How does an antibody hold on to a mostly helical surface where leucines and an isoleucine lie among serines, threonines, glutamates and arginines? Burying the greasy side chains is favorable, but any polar neighbor that loses its water in the process needs a new partner. That was the problem posed by this site on the chloroplastic transcription termination factor MTEF1 (MTERF1) of Arabidopsis thaliana.

Target sequence: AGETSDTGILFREKLIYLQDLNVDPHKALRVNPSLRSAPISSVVSVETLLSSTGLSRPAVGRILDMFPDLLTSDPESEILPVLRFLSNEISISEQDIPKSISRCPRLLISSVDYQLRPALTFLKTLGFVGRDTITSRNTVLLVSNVERTLIPKIEYLEEGLGFTREEVAKMVVRSPALLTYSVDNNLVPKVEFFIEEMRGDVKELKRFPQYFSFSLERKIKPRHRLLKEHGILMPLSEMLKVSDGQFNHWLLELRLRSAERR

Starting antibody Fv: VH: QVQLVESGGGVVRPGRSLRLSCAASGFTFSSYGINWVRQAPGKGLEWVAIISYDGSNKYYRDSVKGRFTISRDDSKNTLYLQMNSLRTEDTAVYYCARHPYLWSGYKPYGMDVWGLGTTVTVSS VL: DIVMTQSPLSLSVTPGEPASISCRSSQSLLHSNGYNYLDWYLQKPGHSPQLLIYLGSNRASGVPDRFSGSGSGTEYTLKISRVEAEDVGVYYCMQALQTPFTFGQGTKLEIK

Predicted complex (target, then binder):
């Protein structure tokens, strides 16, 4: 231990330290009451381990503000095992480890044995292996609970869209972001709009799973409305893969061609 | 409790038809693919057909293709096997077996629940 | 069609002794995802088949620890570390890699 418990002066020094890291002290103490009694040396040792991976001080601050429980974690027993998992089992290069952590800070508060490794094992059954293995860009899949999160998304794609397990596995390996979308708040509303309003064929979603990455309100609905107003039928990929400027330009050209023919 | 119960077996002459039923209870039937597996007297197991959870994909062994039709009615939690143009070599005990995809406890494969079987005898 | 060949077809074992059953496939059952699509089933006398092992080595729910599966590619083994009277029946391997799914011929296990 080495330091006295939370006296006024030592407590103020912790608050100043947190503020210098851009960690909100009120939020941190509310989320992690143990921080009040923790020695400042313990908090500094967490920053030191994270910085040693190559994270910038602002990035460390953002991570600690997001997950204040880290401020009182034991670096050797609670954080280092995650870093070893990323390096040894996922084979992420030293250069890419800080990028992976910055993209998914929740990795640092996840159990290797009870969360990360079980998720990796499950993802391998879907085909995340070899060339298609988990990389620093999609480690967010490893922080998803298999039973409560990943399986329900797979089952929605199988049951709700009528795809085979093999088809769903190929879809998610090709488009891993599918496993990050909420069933209720993303997949379902977009499927309902596609089937009911756009009168689409579900098999097109298998060929263009990127449909689910586009905003329903800002892109899918407005473009569908414009195409419907002009009586135009278009595949999803042509409808959605172009910028707003390109889409509007193409629509104008099509309308001009239609007017010339009349 | 999770359960599958076959019915509809019987004794018929060659060339006739039978329809087997497999009633499911204790689980969400529409979440699973279901197999028919048969066993001739004194012989080993032989896979016959599978239907996907939504009924859109059906696969058959070659010896029954064109004669047997697998189907499901999810409103009744029931799987069917329509067997036409029956032959003596179709004589067997017929089992239905649940195929747990990605659902049950990280075990996406294996036929984990079997019915008790129904006997089909095709003899002249 | 993938042909599955079991060996031996019949096995007599003294209670408490180990038993080993081999299964060979005509082509690899190893999928590019790293799993072997090989299941083991037991059919006890007068009963329906029951799942013992899936994906080559995973025990099904409720299956005792004395059962273990191993192997890869085209060769697989089911081991029973200490055979008990309740283990009597016919053991089948089955490939689940592609339709038509195919079983081995079966291995009848008896107690001496």
């Amino acid at each position: 231990a080495g330091e006295t418990s939370d006296t006024g002066i030592l407590f103020r020094e912790k608050l100043i330290y947190l503020q210098d890291l851009n960690v909100d002290p009120h939020k941190a103490l509310r989320v992690n009451p143990s921080l009040r009694s923790a020695p400042i040396s313990s908090v500094v040792s967490v920053e030191t381990l994270l910085s040693s991976t190559g994270l910038s001080r602002p990035a460390v601050g953002r991570i600690l503000d997001m997950f204040p429980d880290l401020l009182t974690s034991d670096p050797e027993s609670e954080i280092l095992p995650v870093l070893r998992f990323l390096s040894n089992e996922i084979s992420i290069s030293e250069q890419d480890i800080p990028k992976s952590i910055s993209r998914c800070p929740r990795l640092l508060i996840s159990s290797v044995d009870y969360q990360l490794r079980p998720a990796l094992t499950f993802l391998k059954t879907l085909g995340f292996v070899g060339r298609d293995t988990i990389t620093s860009r999609n480690t967010v899949l490893l922080v998803s609970n298999v039973e409560r999160t990943l399986i329900p998304k797979i089952e929605y794609l199988e049951e709700g869209l009528g795809f085979t397990r093999e088809e769903v596995a190929k879809m998610v390996v090709r488009s891993p972001a599918l496993l990050t979308y909420s069933v209720d708040n993303n997949l379902v509303p977009k499927v309902e709009f596609f089937i009911e309003e756009m009168r689409g064929d579900v098999k097109e979603l298998k060929r263009f799973p990127q449909y689910f990455s586009f905003s329903l309100e800002r892109k899918i609905k407005p473009r569908h409305r414009l195409l419907k107003e002009h009586g135009i039928l278009m595949p999803l990929s042509e409808m959605l893969k172009v910028s707003d400027g390109q889409f509007n330009h193409w629509l104008l050209e099509l309308r001009l061609r239609s007017a010339e023919r009349r | 409790q999770v359960q599958l119960v076959e019915s509809g077996g019987g004794v018929v002459r060659p060339g006739r038809s039978l329809r087997l039923s497999c009633a499911a209870s204790g689980f969400t039937f529409s979440s699973y693919g279901i197999n028919w597996v048969r066993q001739a007297p004194g012989k080993g197991l032989e896979w016959v057909a599978i239907i996907s959870y939504d009924g859109s994909n059906k696969y058959y062994r070659d010896s029954v293709k064109g004669r047997f039709t697998i189907s499901r009615d999810d409103s009744k939690n029931t799987l069917y096997l329509q067997m036409n143009s029956l032959r003596t070599e179709d004589t067997a005990v017929y089992y239905c077996a649940r195929h747990p995809y990605l659902w049950s406890g990280y075990k996406p494969y294996g036929m984990d629940v079997w019915g008790l079987g129904t006997t089909v005898t095709v003899s002249s | 069609d993938i042909v599955m060949t079991q060996s031996p077809l019949s096995l007599s074992v003294t209670p408490g002794e180990p038993a080993s059953i081999s299964c060979r496939s005509s082509q690899s059952l190893l999928h590019s995802n790293g799993y072997n699509y090989l299941d083991w089933y037991l059919q006890k006398p007068g009963h329906s088949p029951q799942l013992l092992i899936y994906l080559g080595s995973n025990r099904a729910s409720g299956v005792p620890d004395r059962f273990s599966g191993s192997g890869s590619g085209t060769e697989y083994t089911l081991k029973i570390s200490r055979v008990e009277a309740e283990d009597v029946g016919v053991y089948y391997c089955m490939q689940a890699l592609q339709t038509p799914f195919t079983f081995g011929q079966g291995t009848k296990l008896e107690i001496k």

Every interface here came from a model, and every effect on binding was computed from those structures, not measured. Antibody residues are marked HC (heavy chain) or LC (light chain), unmarked residues belong to the target, and numbering is sequential along each chain. Each mutant was made from the working design, the best so far, and its swaps were kept only if it did better.

The first mutant, HC N to R at position 57, K to T at 58 and P to T at 108, left predicted binding as poor as at the start. Neither antibody could be placed reliably on the target.

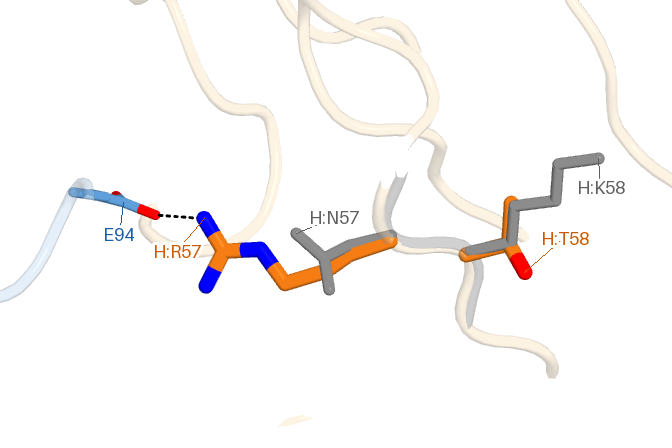
HC N to R at 57 and K to T at 58 near E94, with the old antibody overlaid on the new pose, old side chains gray, new ones orange and target residues blue. Only one of the repeated predictions is pictured each time, with dashes for its possible hydrogen bonds; the discussion ignores those that don't recur across predictions.

HC L to I at position 102 with W to F at 103 made no predicted difference. Reshaping these hydrophobic side chains in CDR-H3, the third heavy-chain binding loop, left the docking uncertain.

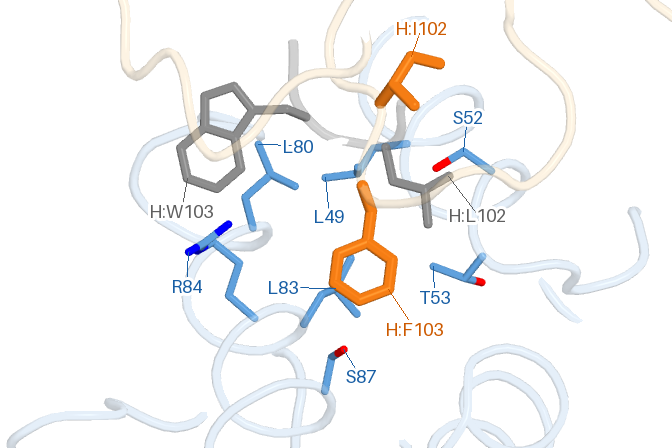
HC L to I at 102 and W to F at 103, overlaid near L49, S52, L80 and R84.

With HC S to N at position 31, G to A at 33 and P to T at 108, predicted binding stayed equally poor. These CDR-H1 and CDR-H3 swaps yielded no dependable contacts to interpret.

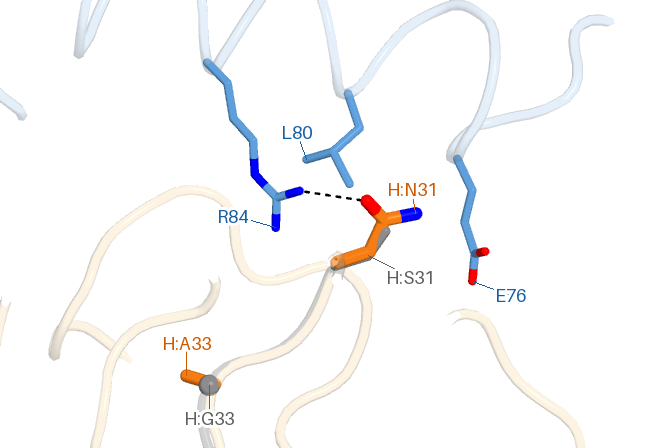
HC S to N at 31 and G to A at 33, overlaid near E76, L80 and R84.

HC Y to F at position 109 with LC L to W at 55 was also predicted to be neutral. Removing a hydroxyl from CDR-H3 and adding a large ring to CDR-L2 did not settle the antibody's position.

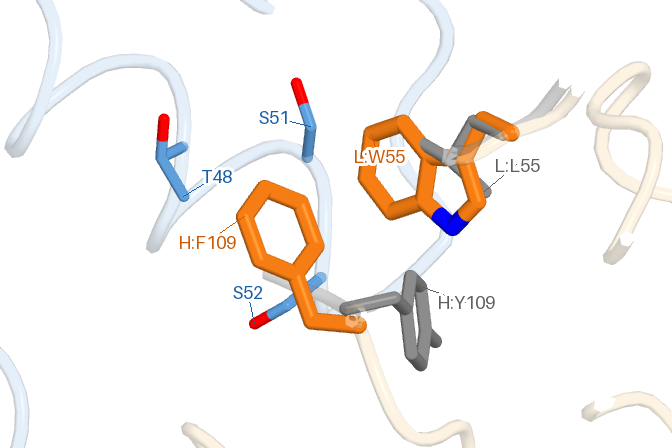
HC Y to F at 109 and LC L to W at 55, overlaid near T48, S51 and S52.

Combining HC K to I at position 58, HC Y to W at 101 and LC L to W at 55 brought no predicted gain. Despite the added hydrophobic surface, no convincing binding mode emerged, and the starting antibody remained the working design.

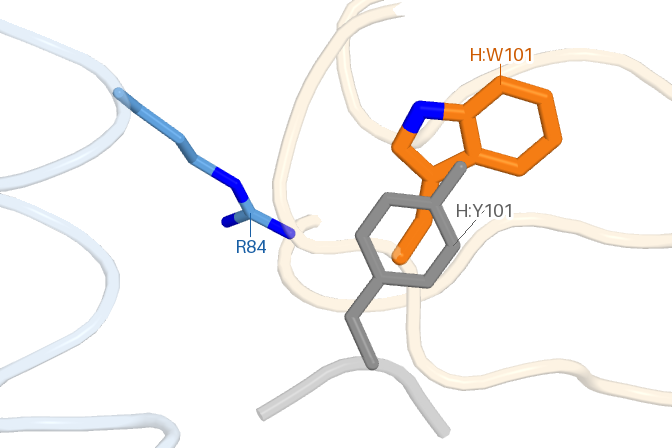
HC Y to W at 101, overlaid near R84.

HC S to D at position 30 and Y to W at 53, together with LC L to W at 55 and N to Y at 58, were predicted to boost binding. The antibody now had a defined position. HC D30 formed a salt bridge and a backbone hydrogen bond with R84, and HC W53 in CDR-H2 rested on S87. LC W55 covered T48 and S51, while LC Y58 lay against V44 and E47 and hydrogen-bonded to R57.

Broad rings plausibly suited this stretch because small side chains let them approach the helix. No single swap could take the credit, though, and LC W55 had not sufficed in earlier combinations. All four entered the working design.

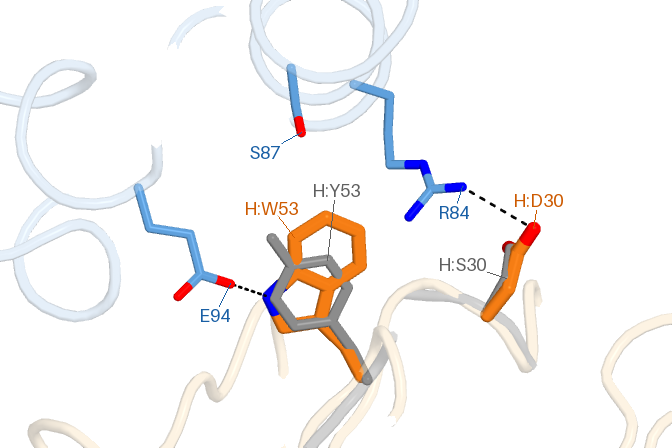
HC Y to W at 53 and S to D at 30, overlaid near R84, S87 and E94.

HC W to Y at position 53 with Y to F at 109 was predicted to be tolerated, without a gain. HC Y53 replaced packing against S87 with a hydrogen bond. HC F109 lost tyrosine's hydrogen bond to the T48 backbone but still sat on T48 and S52, suggesting that the ring mattered more than the hydroxyl.

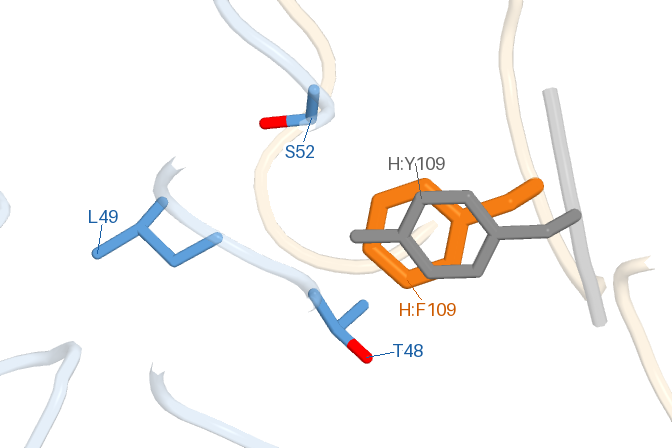
HC Y to F at 109 beside T48, L49 and S52.

HC S to G at position 56 with Y to W at 101 was predicted to be damaging. HC S56 had had no steady partner, whereas HC Y101 had nestled against L49 and P75, and the mutant no longer docked reliably. Tryptophan may have been too bulky, or glycine may have loosened CDR-H2.

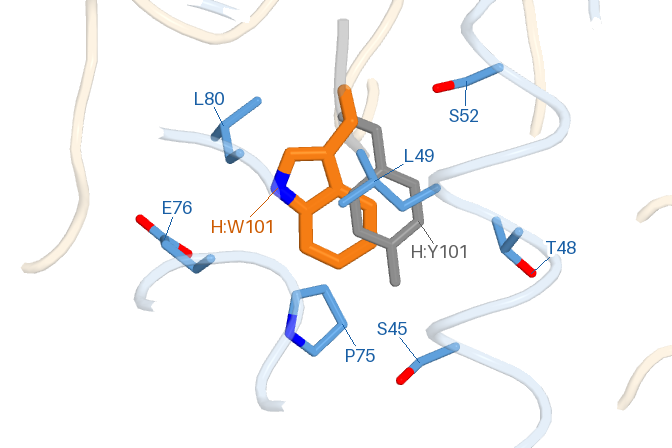
HC Y to W at 101 among target residues including L49, P75, E76 and L80.

After HC S to N at position 31 and Y to F at 109, predicted binding was about the same. Where serine had only grazed L80 and R84, HC N31 leaned on the first and hydrogen-bonded to the second. HC F109 again kept its ring contacts without the hydrogen bond. Light-chain contacts lost at V44, E47 and R57 may have offset the gains.

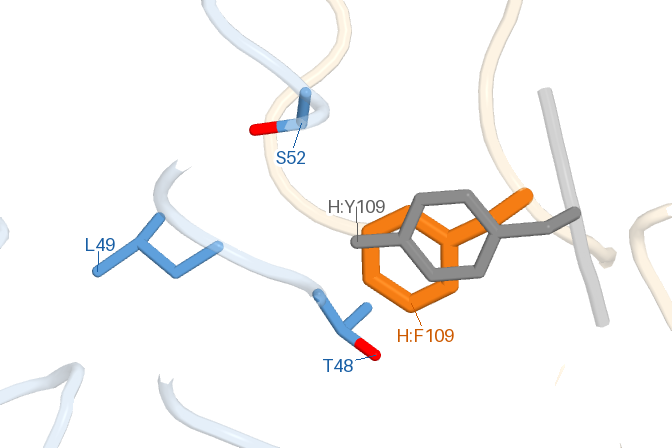
HC Y to F at 109 with T48, L49 and S52.

HC L to I at position 102, K to R at 107 and Y to F at 109 were predicted to be tolerated together. HC I102 gave up leucine's contacts with L80 and L83 and merely brushed S52. In possible compensation, HC R107 reached G54, where lysine had made no lasting contact, while HC F109 stayed on T48 and S52.

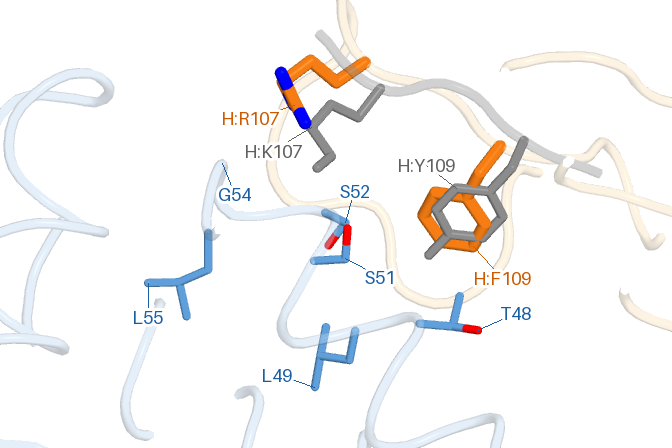
HC Y to F at 109 and K to R at 107 near T48, S52 and G54.

The single swap of HC Y to K at position 32 was predicted to be advantageous. A hydrogen bond from CDR-H1 to E76 became a salt bridge, and pairing the glutamate with a positive charge probably explained the gain. HC K32 joined the working design.

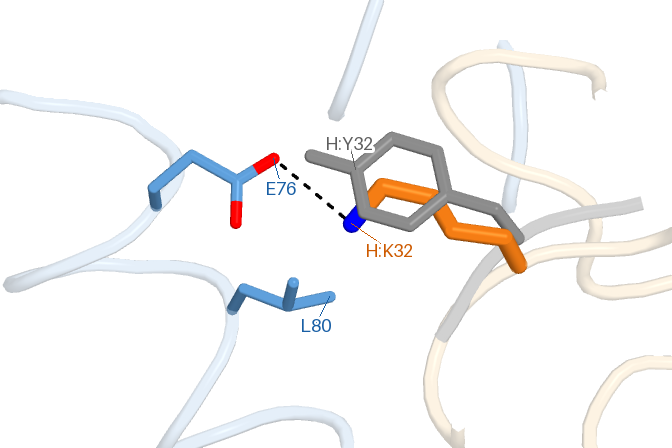
HC Y to K at 32 beside E76 and L80.

On its own, HC S to N at position 31 left predicted binding essentially unchanged. Both side chains touched L80, and the amide found no hydrogen-bond partner on the target in this setting.

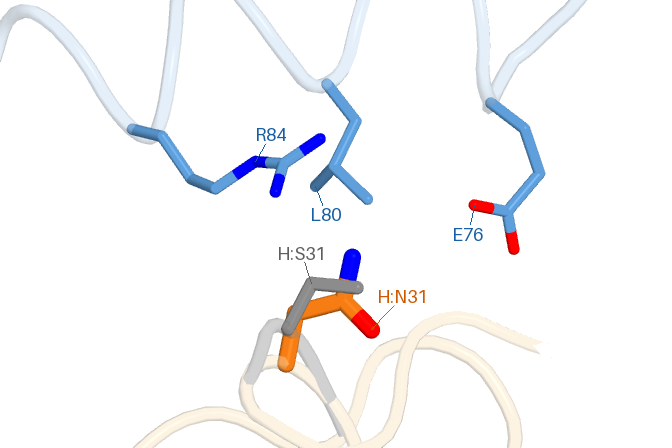
HC S to N at 31 near E76, L80 and R84.

A mutant with HC K to Y at position 32, HC W to Y at 53 and LC H to Y at 31 was predicted to bind about as well as the working design. The E76 salt bridge reverted to a hydrogen bond, and HC Y53 traded tryptophan's contacts with S87, N88 and E94 for a hydrogen bond to S87. Neither residue at LC position 31 engaged the target. New contacts elsewhere, including HC W103 against I97, may have balanced the losses.

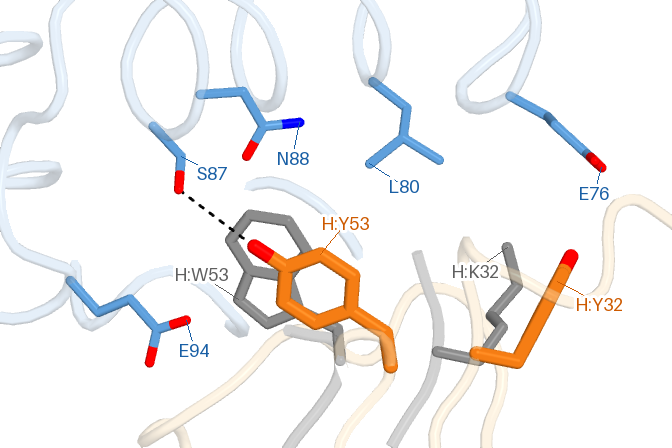
HC W to Y at 53 and K to Y at 32 with E76, S87, N88 and E94.

With HC S to N at position 31, K to Y at 32, W to Y at 53 and Y to F at 109, predicted binding was stronger. HC N31 kept the L80 contact and now hydrogen-bonded to both E76 and R84. HC Y32 lay against E76 and hydrogen-bonded to it, HC Y53 shifted onto R84, and HC F109 remained on T48 and S52.

The salt bridges from HC K32 and HC D30 both disappeared, so a network of neutral polar groups apparently served E76 and R84 well. Since asparagine alone had changed little, the benefit seemed to depend on the combination. All four swaps were carried forward.

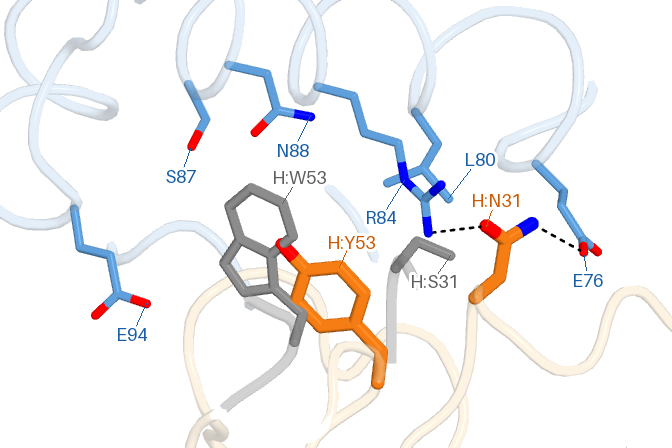
HC S to N at 31 and W to Y at 53 near E76, L80, R84 and S87.

HC D to S at position 30 with K to R at 107 was predicted to be tolerated but was not kept. The hydrogen bond to R84 came from the backbone, so serine preserved it, and neither residue at HC position 107 held on to the target.

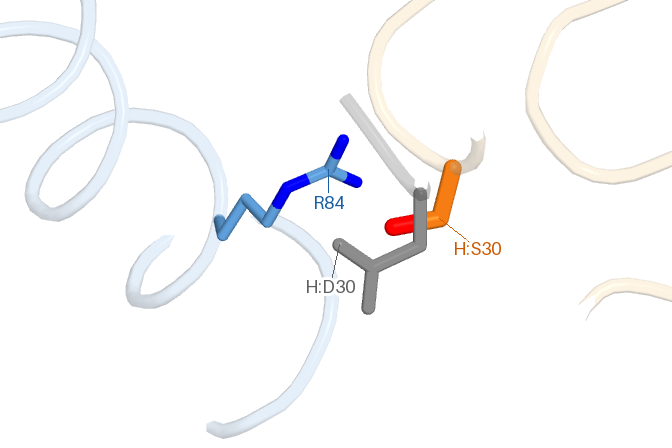
HC D to S at 30 beside R84.

HC Y to T at position 32 was predicted to diminish binding sharply. Tyrosine had both covered and hydrogen-bonded to E76, and with threonine the whole placement became uncertain. As lysine had also served here, the likely requirement was a polar side chain long enough to reach the glutamate.

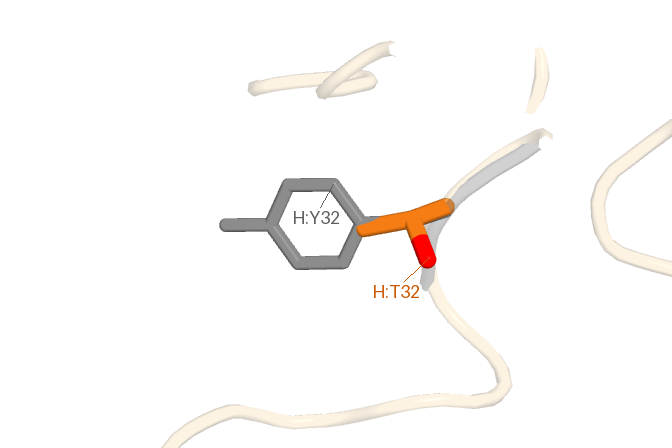
HC Y to T at 32, with the old antibody overlaid on the new pose.

For HC D to S at position 30 with LC H to Y at 31, predicted binding was stronger, and both swaps entered the working design. The contacts did little to explain why. HC S30 only skimmed R84, losing the backbone hydrogen bond, and LC Y31 in CDR-L1 had no steady partner, like the histidine before it. HC L102 did gain contact with L80, perhaps through a small shift of the loops.

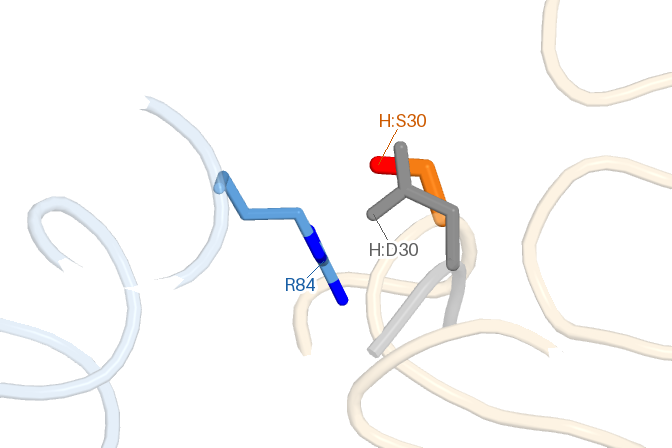
HC D to S at 30 next to R84.

HC L to I at position 102, Y to G at 106 and K to R at 107 were predicted to be slightly damaging. HC I102 lost leucine's packing against L49 and L80 and its backbone hydrogen bond to R84. At two previously unengaged positions, HC G106 made a backbone hydrogen bond to E94 and HC R107 grazed S52, perhaps softening the loss.

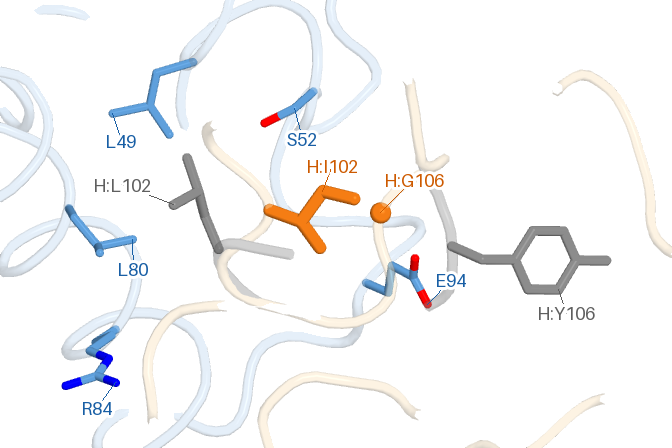
HC L to I at 102 and Y to G at 106 near L49, L80, R84 and E94.

With HC L to I at position 102, K to R at 107 and P to T at 108, predicted binding was weaker. Leucine's contacts vanished again, HC F109 left S52, and HC R107 and HC T108 only brushed that serine. Isoleucine branches closer to the backbone and probably fitted the target's leucine patch less well, although an earlier combination had absorbed that cost. Losing proline may also have loosened the loop.

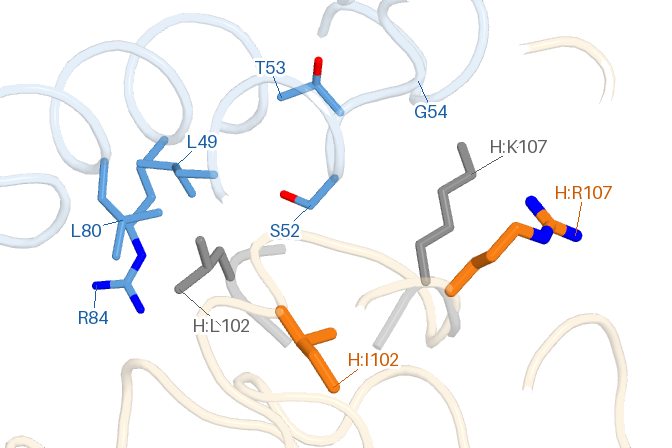
HC L to I at 102 and K to R at 107 near L49, S52, L80 and R84.

The best design overall differed from the start by HC N31, HC F109, LC Y31, LC W55 and LC Y58. Its predicted binding was far stronger, with moderate confidence in the modelled interface.

Final sequence: VH: QVQLVESGGGVVRPGRSLRLSCAASGFTFSNYGINWVRQAPGKGLEWVAIISYDGSNKYYRDSVKGRFTISRDDSKNTLYLQMNSLRTEDTAVYYCARHPYLWSGYKPFGMDVWGLGTTVTVSS VL: DIVMTQSPLSLSVTPGEPASISCRSSQSLLYSNGYNYLDWYLQKPGHSPQLLIYWGSYRASGVPDRFSGSGSGTEYTLKISRVEAEDVGVYYCMQALQTPFTFGQGTKLEIK

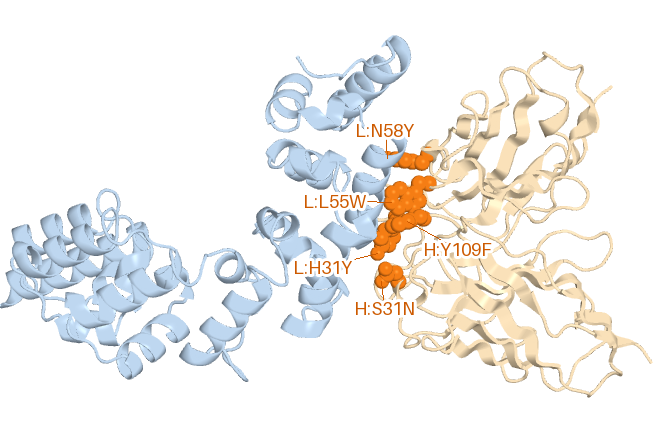
The whole final complex, with the target pale blue, the antibody pale orange and side chains that differ from the start as orange spheres.

The predictions favored aromatic rings along the helix from V44 to S52, supplied by LC Y35, LC Y54, LC W55, LC Y58 and HC F109, with the tyrosines adding hydrogen bonds. They favored hydrophobic CDR-H3 side chains, with HC L102 against L49 and L80 and HC W103 against S52, T53 and I97. Charged target residues were met by polar partners: HC N31 spanning E76 and R84, tyrosine or lysine at HC position 32 reaching E76, and HC S104 bonding to E94. HC position 53 accepted either tyrosine or tryptophan. The clearest thing to avoid was a short side chain such as threonine at HC position 32, while HC W101 and HC I102, tested only alongside other swaps, deserved caution.